Target, the flagellar assembly protein FliW from Microbacterium: MTLPTASAPREERTESVSVRFVVPMPGLAPYTEFTLVSIGGAEGLYALRAVDADVRLFLVDAAVAAPGCRPSLPDVVRQDLGAADGEPLQTFVVANPAEDGVHVNLRAPVVMHARTGLATQVILDDQALPLRMRLEGTGGR

Starting nanobody: QVQLQESGGGLVQAGGSLRLSCAASGNISMIYFWGWYRQAPGKEREFVAAILWDSFTRYADSVKGRFTISRDNAKNTVYLQMNSLKPEDTAVYYCASEPFEYWGQGTQVTVSS

Predicted structure:
Amino acid sequence: MTLPTASAPREERTESVSVRFVVPMPGLAPYTEFTLVSIGGAEGLYALRAVDADVRLFLVDAAVAAPGCRPSLPDVVRQDLGAADGEPLQTFVVANPAEDGVHVNLRAPVVMHARTGLATQVILDDQALPLRMRLEGTGGR
Amino acid sequence: QVQLQESGGGLVQAGGSLRLSCAASGNISMIYFWGWYRQAPGKEREFVAAILWDSFTRYADSVKGRFTISRDNAKNTVYLQMNSLKPEDTAVYYCASEPFEYWGQGTQVTVSS
């Protein structure tokens, strides 16, 4: 959808993908239909907006948020998403603002089938993964 | 709905500084995302800086170390502090919020050599 402002640059590009959750994310019932909008130039940062509702999250690509952290996903994730072995999945973490910066929970990634946009939020059992990790690039306070 | 208005542009000599402001008005809930973009004549719009909430920032490589994005939640305003300005920074600067849903009208920055 084109942004409705007379002052917007004519060559503005928004890259967006339809996303459908197999079940609502915890705390976001009944919403399952979203648009994932890439924030151009802000590498790895996305907005996830509910269709026809004022519900919005910010997501960070998991590889950008925690480079070198590649937790194994439970087999049920591929089953829930209908993703064959080898089909690409994209993994995000939710960006949560707090007084001391923006934090992510690496134990609760959002996983999306890259081709279809079908998604689920999964809770991982790996206790080495932080529940609250501050994102790099904050003002350092 | 939400209106964004930039200010603070102008003419400045290379090496100088300017501070841009973008104020939001209208039917405002909490704004979590702000971005600054710029467009020089004959060029495509390019990303400059973004802030999520008040602490997670991203910058284009061409401005890292010279520009700082910040915000004042009480005023629903985002700022771009531009130091060590170069003629290559000459452009119309636009603010955006709610990734591309709201845009300002732009403010001209001209850096003379």

The site is a sheet surface carrying FliW's L45, A47, F58 and V102, flanked by its I39–A42 and L135–G140 loops and by two of its arginines, R49 and R56. Numbering is sequential along each chain, not by an antibody scheme. All structures here are models, and every outcome is a prediction drawn from them.

The first candidate combines the binder edits D54->Y, S55->Y and F100->W. D54 has no steady partner, S55 hydrogen-bonds to the backbone of target V102, and F100 lies against target E12, T14, V37 and I39. The set is predicted to weaken binding. No reliable pose emerges; three larger side chains may simply be too much bulk.

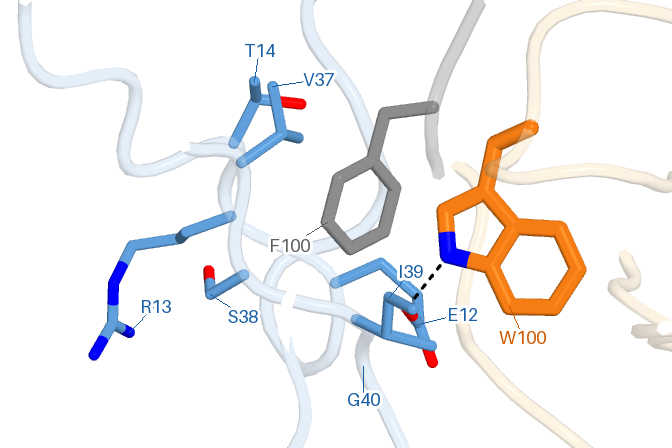
F100->W near target E12, T14, V37 and I39, with the old side chain gray, the new one orange and the target blue. In every panel, a dashed line is a polar contact in that particular model; the text follows the consensus of the predictions, so the two can differ.

Next come F33->H and E101->L. In the parent, the best design so far, F33 rests on target I39, L45 and F58, and E101 forms a salt bridge with target R49. Predicted binding is weaker, and the placement is uncertain. Either a polar ring on a greasy patch or the lost charge pair could be responsible.

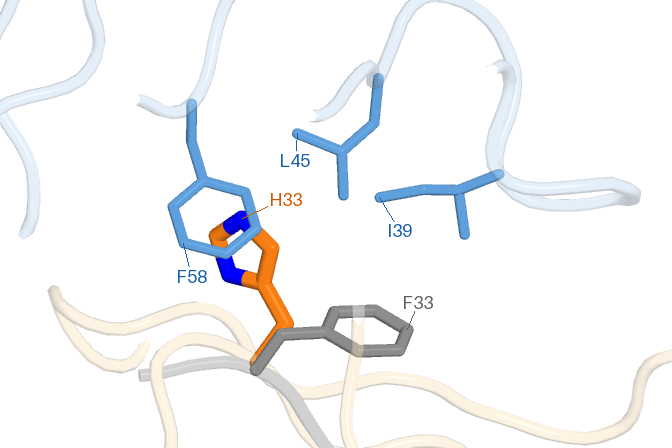
F33->H, laid onto the parent's pose, with target I39, L45 and F58.

W53->K and F56->R alter CDR2, where W53 touches target P97 and V102 and hydrogen-bonds to the A98 backbone, while F56 covers target L45 and L135. This candidate is inferior by the score and has no dependable pose. Positive charges probably sit poorly against these nonpolar partners.

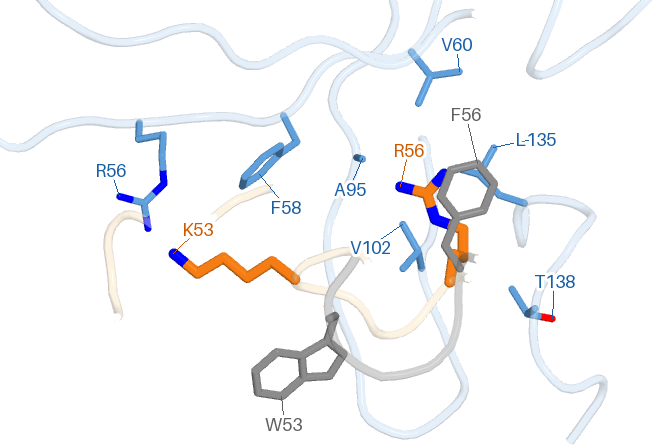
W53->K and F56->R, overlaid on the parent's pose, near target F58, V102 and L135.

Another candidate makes F33->Y, S55->P and F56->Y, changing two rings that share target L45 and the serine bonded to target V102. Together they are expected to hurt. The model cannot place the binder with confidence, so I can only suspect the added hydroxyls or proline's constraint on the loop.

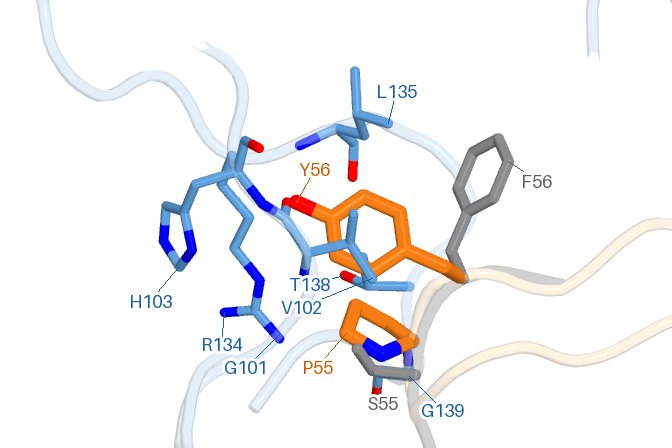
S55->P and F56->Y, superimposed on the parent's pose, beside target V102, L135 and T138.

L52->K replaces a leucine that leans on target F58. It is predicted to weaken binding, and no trustworthy pose results. The likely cost is burying a charge against the hydrophobic sheet.

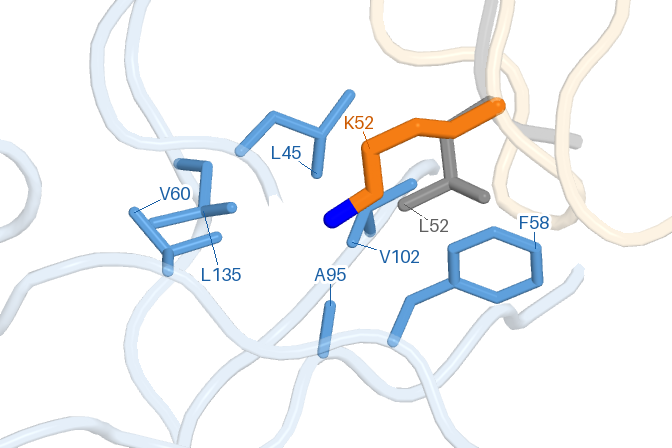
L52->K, laid onto the parent's pose, facing target L45, F58 and V102.

P99->G removes the CDR3 ring that meets target I39, A47 and F58. Predicted binding is essentially unchanged, and the parent stays. The glycine only grazes target R49, and as the pose shifts, binder Y32 leaves target P97 and binder W53 loses its backbone hydrogen bond. These losses do not explain the even result.

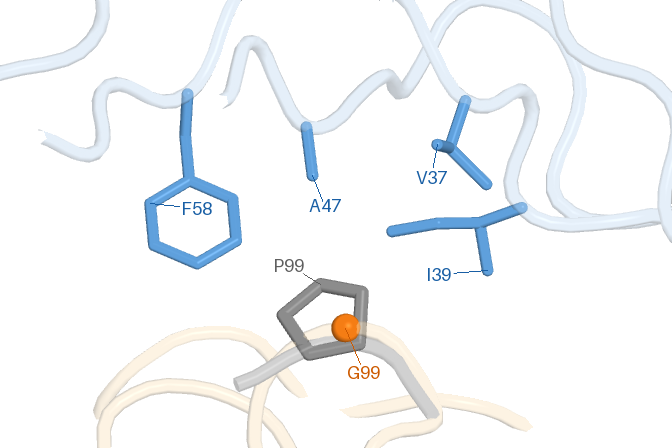
P99->G with target V37, I39, A47 and F58.

F56->I puts a branched aliphatic chain where the ring contacts target L45 and L135. By the score it is inferior, with no settled pose. Greasiness alone seems insufficient here, and branching next to the backbone may be awkward.

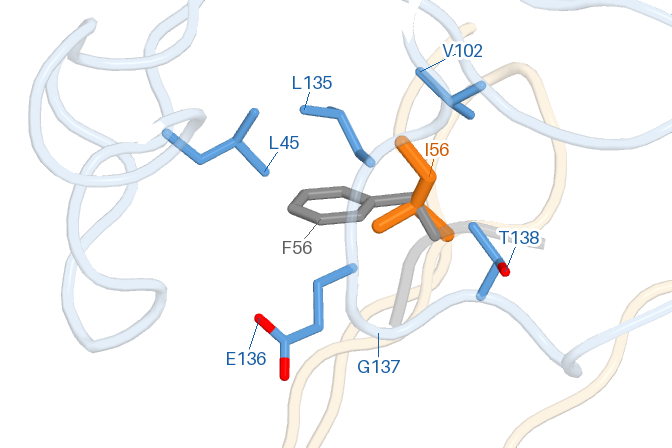
F56->I, overlaid on the parent's pose, near target L45, V102 and L135.

F56->K swaps the same ring on target L45 and L135 for a long, charged chain. The edit is expected to hurt. The pose is again unreliable, plausibly because the leucines offer the charge no partner.

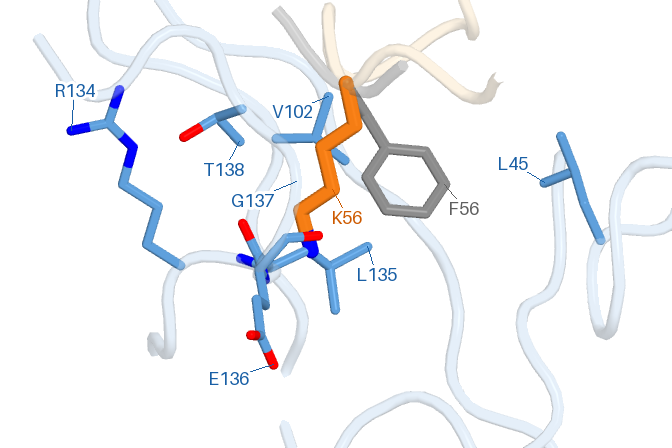
F56->K, superimposed on the parent's pose, near target L45, L135 and E136.

S55->L and F100->Y change the serine bonded to target V102 and the ring beside target V37 and I39. Predicted binding is weaker, without a convincing pose. Both residues grow, so crowding is possible, but their effects cannot be separated.

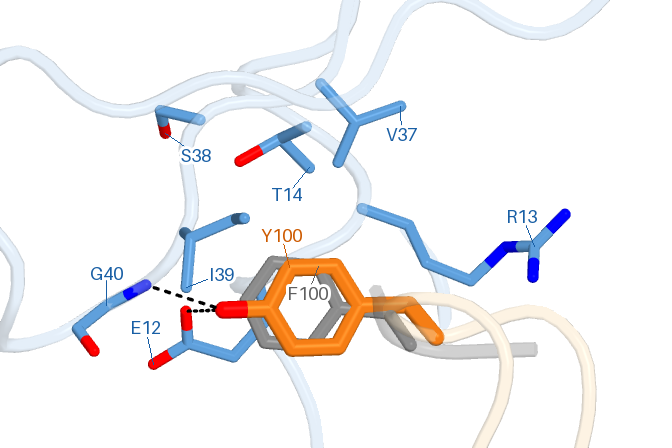
F100->Y among target E12, T14, V37 and I39.

F33->W comes with E98->W; the former site touches target I39, L45 and F58, and the latter pairs with target R56. The combination is predicted to weaken binding and yields no firm pose. It gives up a salt bridge and probably overfills the space against the sheet.

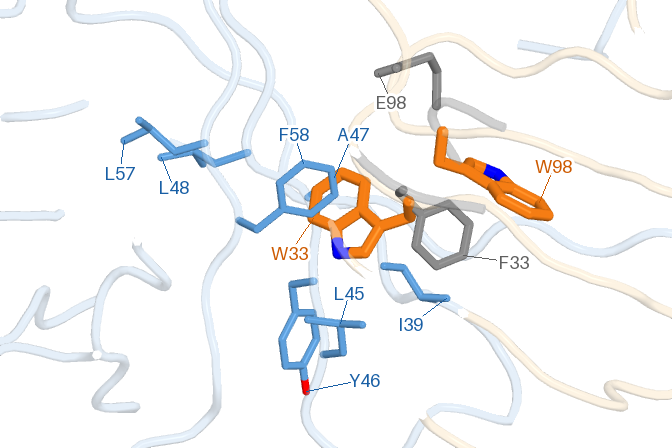
F33->W and E98->W, laid onto the parent's pose, over target I39, L45, A47 and F58.

W53->S, S55->Q and F100->N put polar side chains at the contacts with target P97, V102, V37 and I39. The score is about level, so the parent is kept. In a shifted pose, S53 touches target G101, N100 touches target T14, and Q55 hydrogen-bonds to target R134 and, backbone to backbone, to G137. Binder E44 gains a salt bridge with target R13, and binder F47 reaches target I39. The new contacts may offset the lost aromatic surface.

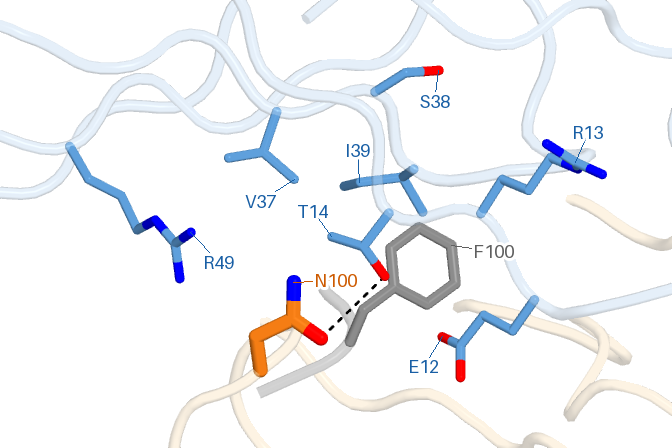
F100->N near target T14, V37 and I39.

W53->F and F56->L shrink the residues lying on target P97 and V102 and on target L45 and L135, respectively. The pair is predicted to strengthen binding greatly and becomes the parent. F53 now reaches target F58 and A95 as well as P97 and V102, while L56 sits on target V102 and L135. The pose shifts: binder R58 gains a hydrogen bond to the target E136 backbone, while binder Y32 leaves target P97 and binder S55 releases target V102. Smaller hydrophobes probably let CDR2 seat better, though neither edit is tested alone.

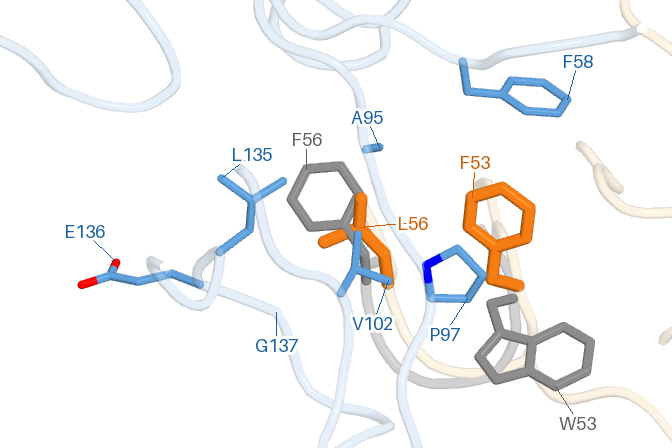
W53->F and F56->L against target F58, A95, P97, V102 and L135.

R58->Y replaces the binder arginine that touches target A42 and bonds to the E136 backbone. This candidate is superior by the score and is carried forward. Y58 contacts target A42, L45 and G137. With another shift, binder L56 meets target E136, and the backbones of binder T57 and Y59 hydrogen-bond to target T138, although binder F47 leaves target A42 and binder S55 loses a backbone bond to target G139. The ring likely suits this nonpolar edge and helps align CDR2 with the target loop.

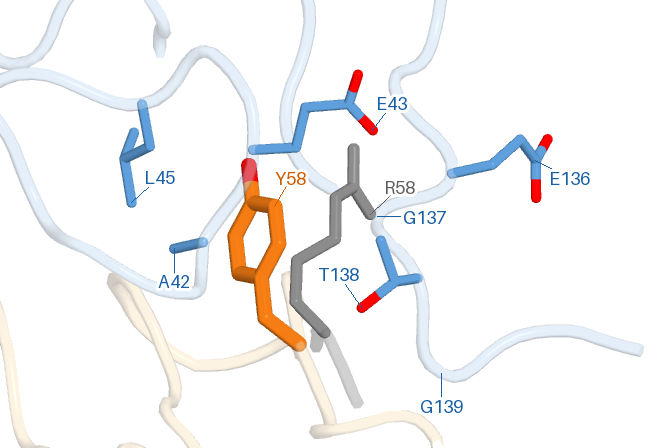
R58->Y between target A42, L45 and G137.

F53->N and L56->I change the ring on target F58, A95, P97 and V102 and the leucine on target V102, L135 and E136. Predicted binding is much weaker, and the pose becomes doubtful. Asparagine probably covers that patch poorly, and isoleucine at 56 has already fared badly on its own.

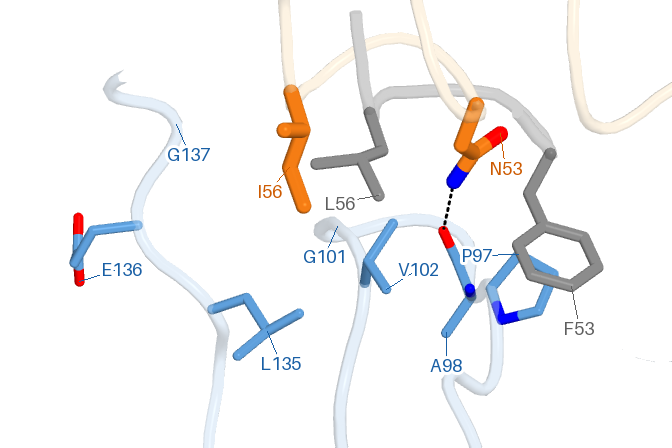
F53->N and L56->I, overlaid on the parent's pose, near target P97, V102 and L135.

I28->T, Y32->D and Y59->L arrive together. I28 has no steady contact, Y32 touches target F58, and Y59 lies on target G139 with its backbone bonded to T138. The edits are expected to help, and all are kept. T28 remains unengaged and L59 preserves the tyrosine's contacts, whereas D32 forms a salt bridge with target R56. Binder F33 also meets target L45, and binder L56 meets target G137. The salt bridge is the most plausible contributor, but nothing isolates it.

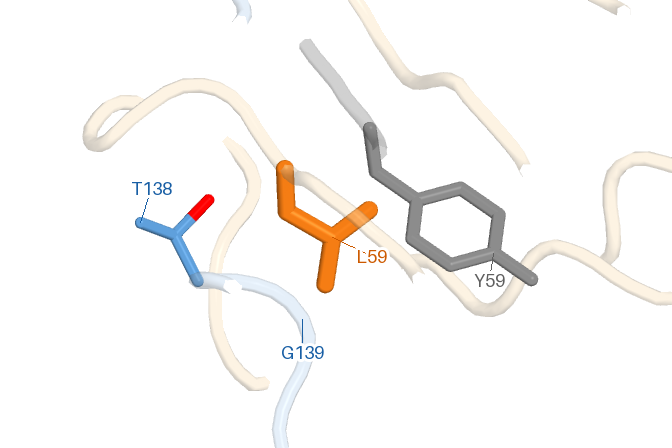
Y59->L beside target T138 and G139.

The best design carries I28->T, Y32->D, W53->F, F56->L, R58->Y and Y59->L. Its modeled interface is confident, and its predicted binding is far stronger than that of the starting nanobody.

Final sequence: QVQLQESGGGLVQAGGSLRLSCAASGNTSMIDFWGWYRQAPGKEREFVAAILFDSLTYLADSVKGRFTISRDNAKNTVYLQMNSLKPEDTAVYYCASEPFEYWGQGTQVTVSS

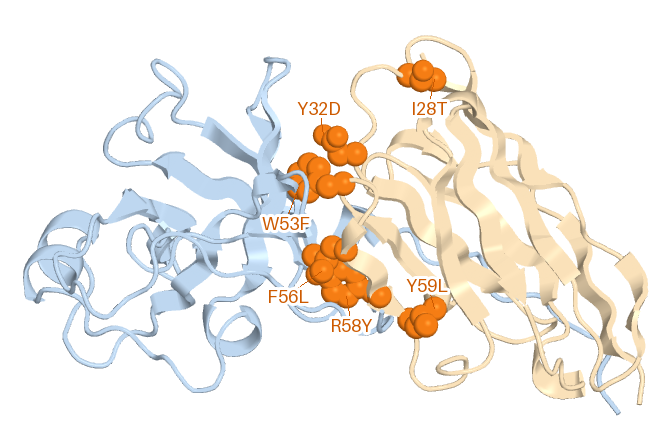
The final complex, with the target pale blue, the binder pale orange and the side chains that differ from the start as orange spheres.

Against FliW, the predictions favor a well-fitted hydrophobic center: binder F33 and L52 over target L45 and F58, phenylalanine at 53 by target A95 and P97, leucine at 56 on target V102 and L135, and tyrosine at 58 by target A42 and L45. Around it, they favor acids at binder 32 and 98 facing target R56, and backbone hydrogen bonds from binder 57 and 59 to the target's T138–G139 stretch. Binder P99 and F100 cover target I39, but appear more negotiable, since candidates with small replacements hold level.

The models argue against lysine at binder 52, and lysine or isoleucine at 56. With less certainty, because those edits come in groups, they also discourage positive charge at 53, replacing F33, enlarging F100, and trading the CDR3 glutamates for hydrophobes.